# Fitting a nanobody to the helices of Sigma-24

A protein surface that mixes oily and charged side chains poses an awkward chemical problem. A binder gains by shielding the oily groups from water, but every polar group it buries along the way needs a new partner. The largely helical site on the Sigma-24 (FecI-like) protein from Lentisphaera was such a surface, and the binder was a nanobody of 113 residues.

Target sequence: MSQENHDDILRQAFSYRQILVSYAYTLSCDWNFAQDAFQETLIALHHKVDDLDLETLLPWMKRVVRNKTVDIIRKQSRQTKVQEKMAELIDSNFDGQSHSQTKLEVQAQHKALYSCMQNLRDDARQLILAFYQDRKSCVDLAQELSRSENALRLLLSRTRQTLRICIKNKLEVKS

Starting nanobody: DVQLVESGGGLVQPGGSLRLSCAASESSLKFWDMAWYRQGPGEQRELVAVISFQGSTKYADSVKGRFTISRDNAKNMVYLLMSNLRPEDTAVYYCNRYRFGPWGQGTQVTVSS

Backbone model:
């Protein structure tokens, strides 16, 4: 393989960044995972460049980025579930604009959520986690905790409101 | 549903040690207060140890100084190191989010000569 062919392949691989990161994002629903999978694909490319040409490059990179994304998901799936449910809580404050958010917007929401979760009382924090992370209903929680269903609904409502206000304030400070 | 899997139990001589492990497969334990419980033959399940999401610990009087609860959030694991075991520590040990259910299968610890 010539050095010119080698350089052409590397140049073309960088041009596929947006497509491949978006593809990995559709698989992982996490921009950090998608970026990591792309970087690992570039590392793998440096070891395989002599076996590829411009026609085989994109099919190869798509296969590799998918495999790397799946490996990352298997390691980190527990955090993704929490983020999905709590992001739904956050998104209730935004009028459903844009279908995709930037990496910075998602990271800022995640950071704000975790910061605000740390400031909750223990019972409120665990209740919101049971509801959103474990997908338990207020009926299930009332039976499990031997508490009034109406009291739990009130606590959940207050906790959601506390989190919504806390998250909104943290995101607005950045502007 | 969250599934918590306990392991590390076994048969041990009095004075021996065991380390129990608790793994979650589908949900992060990071913000949860976590606890170990045990249930001896014909007895009610009792609280053994609690570890808060920030790492503070609390123990039943019967195990203070002998048992150590710990957590590793990066591995999504909670542990119970049991030292100087006694026959009365014989029980099925369960891990869960503090004051929540449902209960898994647990891991049997048997202390006998």
């Amino acid at each position: 393989m010539s050095q010119e062919n080698h350089d052409d392949i590397l140049r073309q691989a960088f041009s596929y960044r947006q497509i491949l990161v978006s593809y990995a994002y559709t698989l992982s629903c996490d921009w950090n995972f998608a970026q990591d999978a792309f970087q690992e694909t570039l590392i793998a490319l440096h070891h395989k460049v002599d076996d590829l040409d411009l026609e085989t490059l994109l099919p190869w990179m798509k296969r590799v980025v998918r495999n790397k994304t799946v490996d990352i998901i298997r390691k980190q799936s527990r955090q993704t579930k929490v983020q999905e449910k709590m992001a739904e809580l956050i998104d209730s404050n935004f009028d459903g604009q844009s279908h995709s958010q930037t990496k910075l917007e998602v990271q800022a929401q995640h950071k704000a959520l975790y910061s605000c979760m740390q400031n909750l009382r223990d019972d409120a924090r665990q209740l919101i986690l049971a509801f959103y992370q474990d997908r338990k209903s207020c009926v299930d929680l009332a039976q499990e905790l031997s508490r009034s269903e109406n009291a739990l609904r009130l606590l959940l409502s207050r906790t959601r409101q506390t989190l919504r206000i806390c998250i909104k304030n943290k995101l607005e400070v950045k502007s | 549903d969250v599934q918590l899997v306990e392991s590390g139990g076994g048969l041990v001589q009095p004075g021996g040690s065991l380390r129990l492990s608790c793994a979650a497969s589908e949900s992060s334990l990071k913000f949860w207060d976590m606890a170990w419980y045990r249930q001896g033959p014909g007895e009610q399940r009792e609280l053994v140890a609690v570890i808060s999401f920030q790492g503070s610990t609390k123990y039943a009087d019967s195990v203070k100084g002998r048992f150590t609860i710990s957590r590793d959030n990066a591995k999504n694991m909670v542990y119970l190191l049991m030292s100087n075991l006694r026959p009365e520590d014989t029980a099925v040990y369960y891990c869960n989010r503090y004051r929540f259910g449902p209960w898994g299968q647990g891991t049997q610890v048997t202390v006998s000569s």

Residues are numbered sequentially along each chain, without an antibody numbering scheme. Every structure and outcome here reflects a computer prediction of the interface, and none was measured in a lab.

The nanobody met the target mainly through its three binding loops, CDR1, CDR2 and CDR3. A script chose the swaps, building each candidate on the best design so far.

## R97K

The binder's R97, in CDR3, formed a salt bridge with the target's D134 but also lay near the target's positive K136. The R97K variant was predicted to bind more strongly than the starting design, and the swap was kept.

K97 preserved the bridge without the close approach to K136, so the smaller charged group may have eased repulsion. The pose also shifted, and changes elsewhere may have contributed, including a new hydrogen bond from the binder's W32 to the target's Q133.

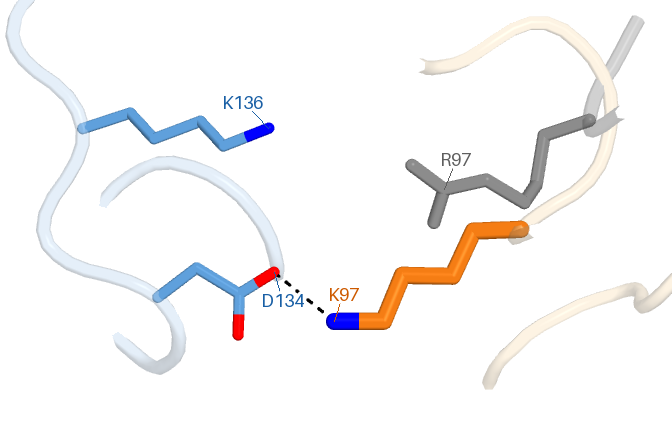
R97K is shown with target D134 and K136, with the old side chain gray, the new one orange and target residues blue. These views use one predicted model apiece and draw its polar contacts as dashes; the text goes by what most predictions agree on, which may be fewer bonds.

## S28Y

In CDR1, S28 made a backbone hydrogen bond to the target's Q133. S28Y gave what was likely a far poorer binder than the best design so far, and was dropped.

No reliable pose emerged. Tyrosine can make the same backbone bond in principle, so its bulk may have kept the loop from settling against the target.

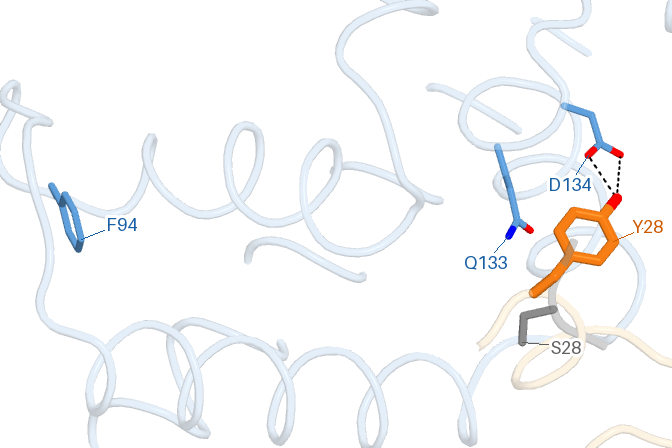
S28Y is shown with target F94, Q133 and D134.

## F31Y and F53V

F31 in CDR1 lay against the target's I90, L113, Y114, M117 and L129, with a backbone hydrogen bond to R125. F53 in CDR2 rested on target Y114, Q118 and R125. Following F31Y and F53V together, the nanobody was expected to bind much less tightly, and neither swap was kept.

The complex could not be modelled with confidence. A hydroxyl in oily surroundings could be costly, as could trading a broad ring for valine, but the pairing hid which mattered.

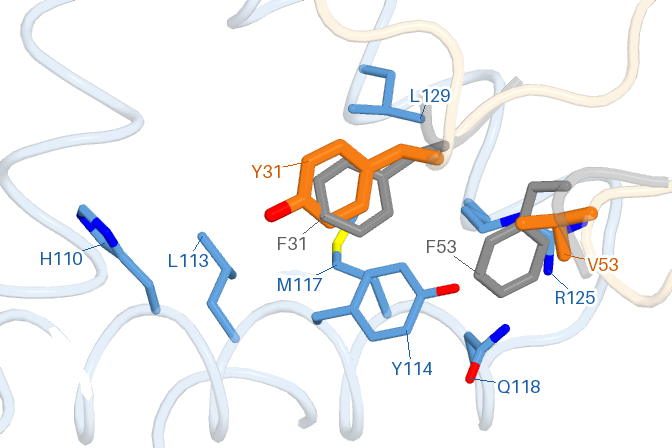
F31Y and F53V are shown with target H110, L113, Y114, M117, Q118, R125 and L129.

## Q54R

The binder's Q54, in CDR2, leaned on the target's Q118. Relative to the best design so far, Q54R strengthened the predicted association, and it was carried forward.

R54 stayed against Q118, hydrogen-bonded to its backbone and reached the target's D122 with a salt bridge. These additions apparently outweighed placing a positive charge near the target's R125.

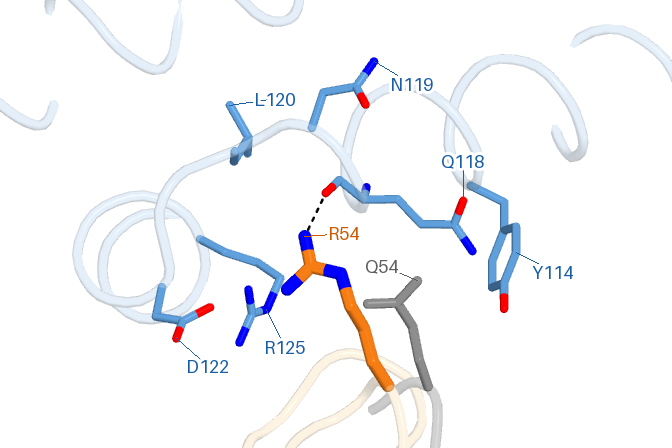
Q54R is shown with target Y114, Q118, N119, L120, D122 and R125.

## R99N

R99 in CDR3 only grazed the target's Q126, E144 and L145. One would expect the R99N variant to bind about as tightly as the best design so far, which therefore kept its arginine.

N99 made no lasting contact. Since both length and charge could go at little predicted cost, this side chain probably contributed little.

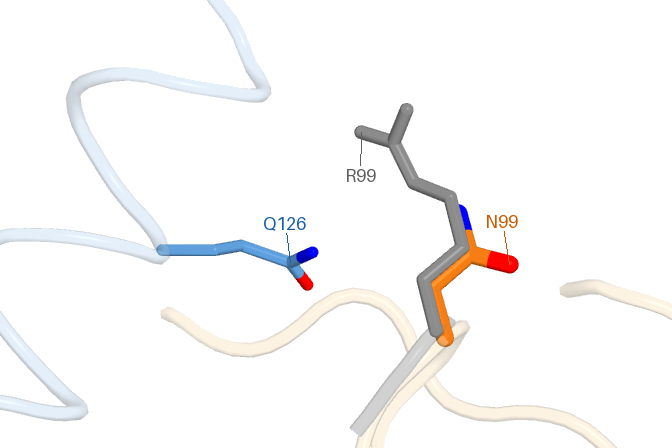
R99N is shown with target Q126.

## K30L and F100D

K30 in CDR1 rested on the target's Y114, while F100 in CDR3 covered target Q126, A130 and L145. What K30L and F100D jointly produced was far weaker predicted binding, and both were discarded.

There was no trustworthy pose to inspect. Aspartate would be expensive to strip of water beside alanine and leucine, but that suspicion could not be separated from any effect of K30L.

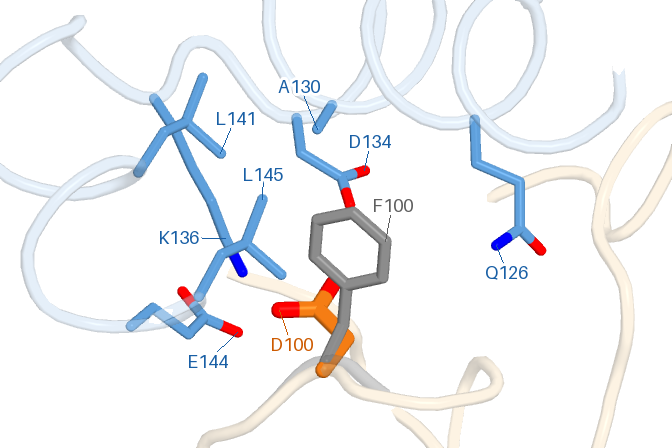
F100D is shown with the variant laid onto the earlier design's pose, beside target Q126, A130, D134, K136, L141, E144 and L145.

## F53E

The ring of F53 in CDR2 lay against the target's Q118 and R125. The F53E variant was computed to bind far less strongly than the best design so far, so phenylalanine stayed.

The prediction settled on no dependable arrangement. Glutamate might seem a natural partner for R125, but arginine also offers a flat face and a hydrocarbon stem for a ring to cover. Losing that packing, and adding negative charge near the target's D122, may both have hurt.

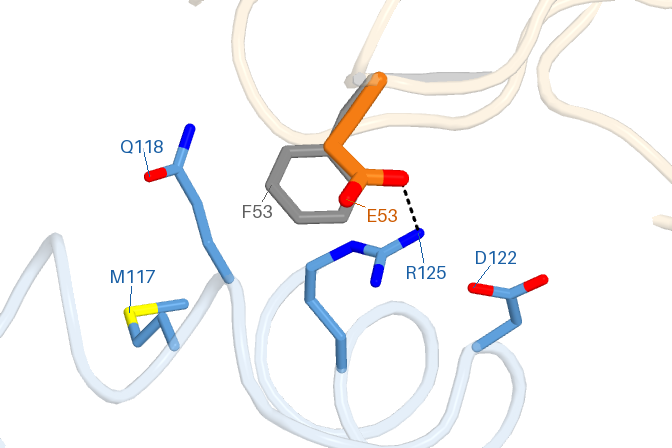
F53E is shown with target M117, Q118, D122 and R125.

## D33Q

D33 in CDR1 formed a salt bridge with the target's R125 while sitting near the like-charged D122. It also touched target Q126 and made a backbone hydrogen bond to it. D33Q yielded a likely poorer binder than the best design so far, and was set aside.

Q33 kept the Q126 contacts and touched D122, but made no bond to R125. The pose shifted, and the binder lost K30's contact with Y114, W32's hydrogen bond to Q133 and R54's bridge to D122. Glutamine was perhaps too long for this spot.

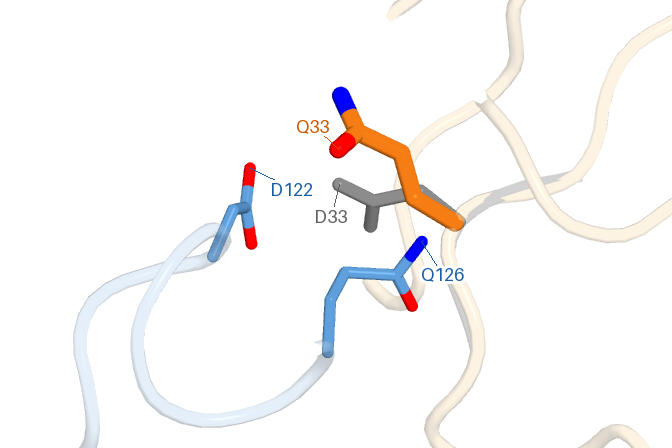
D33Q is shown with the old binder laid onto the new pose, beside target D122 and Q126.

## D33N

The next candidate again altered the binder's D33, with its attraction to R125, repulsion from D122 and hold on Q126. Following D33N, the nanobody was predicted to bind more tightly, and this became the best design so far.

N33 hydrogen-bonded to both D122 and R125 and kept the Q126 contacts. Asparagine is about the size of aspartate, but its neutral amide can both donate and accept hydrogen bonds, which plausibly suited these oppositely charged target residues. The gain came even though the binder's R54 lost its bridge to D122, along with its closeness to R125.

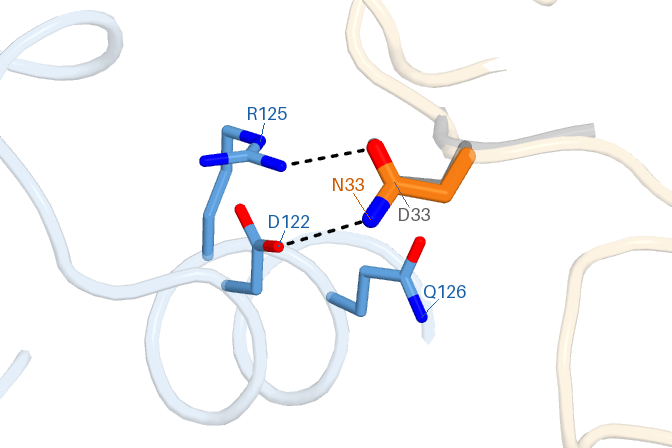
D33N is shown with target D122, R125 and Q126.

## S28Y and N33T

In CDR1, S28 now touched the target's F94 as well as bonding to Q133, while N33 engaged target D122, R125 and Q126. Relative to the best design so far, S28Y with N33T greatly weakened the modelled association, and neither was retained.

The nanobody had no convincing placement. S28Y alone had done similar damage in an earlier design, so this candidate revealed little about threonine at position 33.

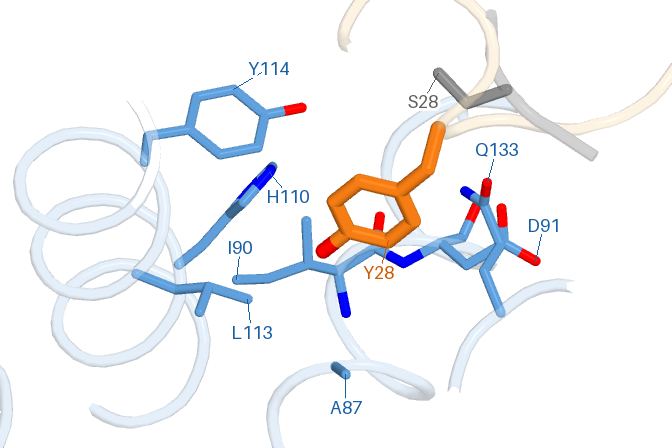
S28Y is shown with the variant laid onto the earlier design's pose, beside target A87, I90, D91, H110, L113, Y114 and Q133.

## F31A

The binder's F31 now nestled among the target's Y114, M117, R125 and L129, its backbone bonded to R125. One would expect the F31A variant to bind much more weakly than the best design so far, and it went no further.

A31 kept the backbone bond but packed only against L129. The pose moved, taking the binder's S27 off Q133 and its F100 off L141. A methyl group probably left too much of this nonpolar patch unfilled.

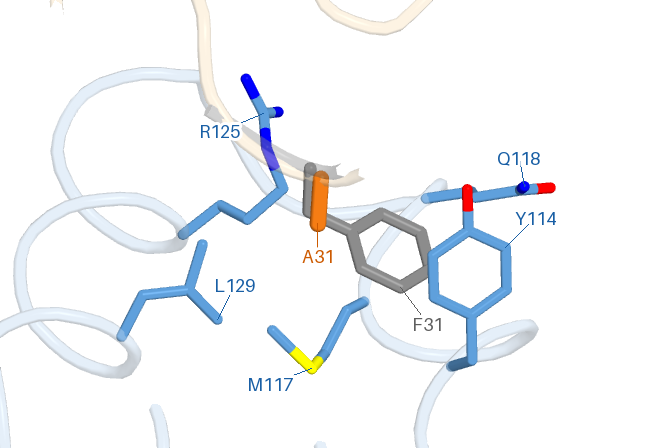
F31A is shown with target Y114, M117, Q118, R125 and L129.

## W32Q

W32 in CDR1 spread across the target's Q126, L129 and A130 and hydrogen-bonded to Q133. W32Q produced far weaker predicted binding, so tryptophan remained.

No confident model of the complex resulted. Glutamine can offer a hydrogen bond, but presumably could not replace the broad, rigid ring lying along the target helix.

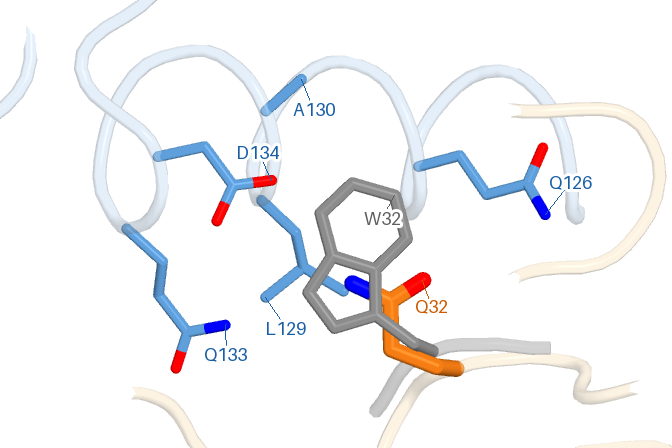
W32Q is shown with target Q126, L129, A130, Q133 and D134.

## S28I

The binder's S28 sat against the target's F94, with its backbone hydrogen bond to Q133. The S28I variant was predicted to bind far less strongly than the best design so far, and was dropped.

Its pose was too uncertain to interpret. Both isoleucine and tyrosine are larger than serine, suggesting that limited room, or the shape of the loop, mattered more than offering F94 an oily partner.

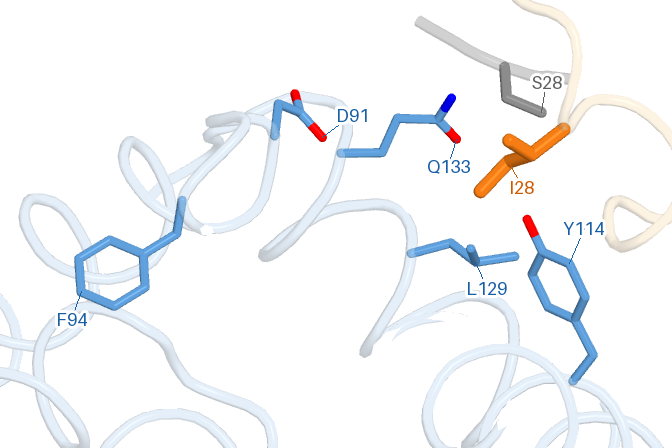
S28I is shown with target D91, F94, Y114, L129 and Q133.

## E26R and F31L

E26 in CDR1 had no persistent target contact, whereas F31 packed against target Y114, M117, R125 and L129. E26R with F31L gave a likely better binder than the best design so far, and both swaps were carried forward.

R26 made no stable contact either. L31 kept the backbone bond to R125 and the packing on Y114 and M117, gave up packing on R125 and L129, and reached F94. Leucine may have fitted the patch better, but E26R reversed a charge and could have acted at a distance, so neither swap could take sole credit.

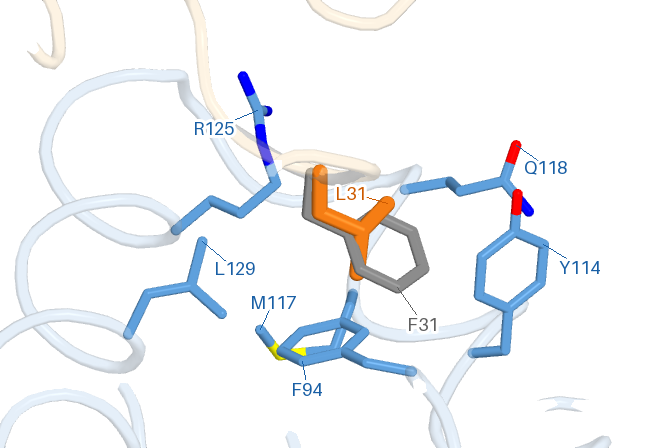
F31L is shown with target F94, Y114, M117, Q118, R125 and L129.

## L31K

L31 in CDR1 lay among the target's F94, Y114 and M117, with its backbone bonded to R125. Following L31K, the nanobody was expected to bind much less tightly, so leucine stayed.

The variant lacked a reliable pose. Lysine would bring a positive charge into an oily patch beside R125, a probable penalty that its hydrocarbon stem could not offset.

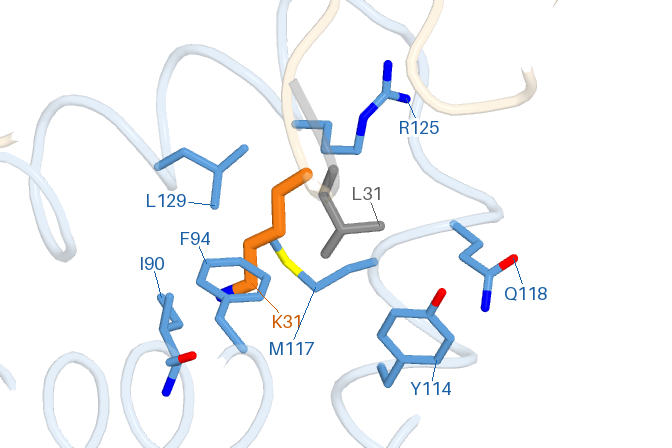
L31K is shown with the variant laid onto the earlier design's pose, beside target I90, F94, Y114, M117, Q118, R125 and L129.

## F100Y

F100 in CDR3 packed against the target's Q126, A130, L141 and L145. Relative to the best design so far, F100Y sharply weakened the predicted association, and it was discarded.

Y100 touched only A130 and K136. The binder's neighboring G101 lost its backbone hydrogen bonds to K136 and E144, and N33 no longer packed on Q126. The hydroxyl may have been unwelcome beside the leucines, displacing the ring and disturbing the loop.

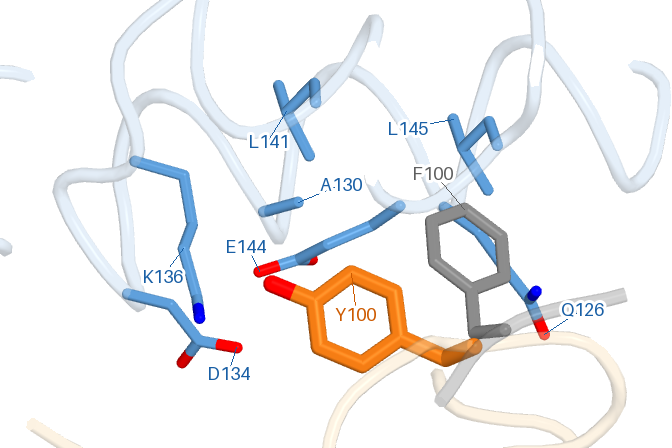
F100Y is shown with target Q126, A130, D134, K136, L141, E144 and L145.

## F100W

This candidate also began from F100, seated on target Q126, A130, L141 and L145. One would expect the F100W variant to bind more weakly than the best design so far, and phenylalanine was retained.

W100 kept those contacts and added L127, while the binder's S27 gained a hydrogen bond to D134. However, G101 lost its bond to E144, and N33 its packing on Q126. The larger ring seemed to cover the leucines at its neighbors' expense, which may explain a loss milder than tyrosine's.

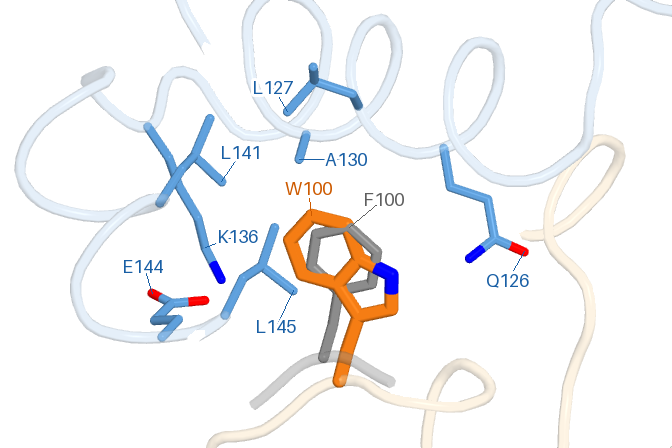
F100W is shown with target Q126, L127, A130, K136, L141, E144 and L145.

## The resulting design

The best design overall carried E26R, F31L, D33N, Q54R and R97K. It was predicted to bind far better than the starting nanobody, with a confidently modelled interface.

Final nanobody: DVQLVESGGGLVQPGGSLRLSCAASRSSLKLWNMAWYRQGPGEQRELVAVISFRGSTKYADSVKGRFTISRDNAKNMVYLLMSNLRPEDTAVYYCNKYRFGPWGQGTQVTVSS

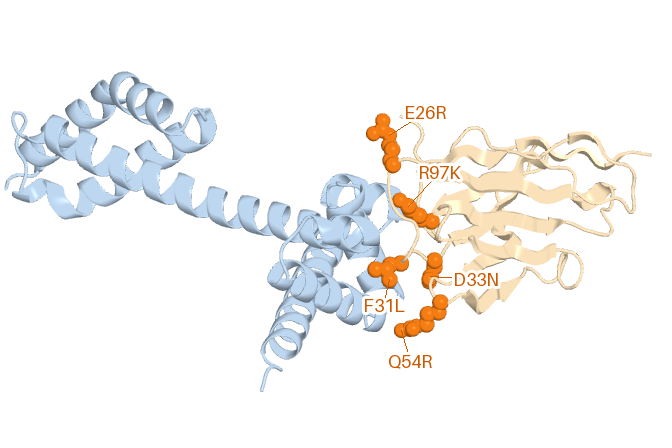
The whole final complex is shown with the target pale blue, the binder pale orange and side chains that differ from the start as orange spheres.

## What this target wants from a binder

The predictions favor well-fitted hydrophobic side chains at the core. Binder position 31 needs leucine or phenylalanine against target Y114 and M117, while W32 covers L129 and A130 and bonds to Q133. F53 belongs against Q118 and R125, and F100 against A130, L141 and L145.

Among the polar contacts, they favor asparagine at binder position 33 to link D122 and R125, arginine at 54 to reach the backbone of Q118, and lysine at 97 to pair with D134. Position 28 does best with its small serine, and the backbone of G101 should stay within reach of K136 and E144. Position 99 appears to have some freedom.

The predictions argue against bulk at 28, alanine or lysine at 31, glutamine at 32 or 33, and glutamate at 53. At 100, even tyrosine and tryptophan, the closest relatives of phenylalanine, are best avoided.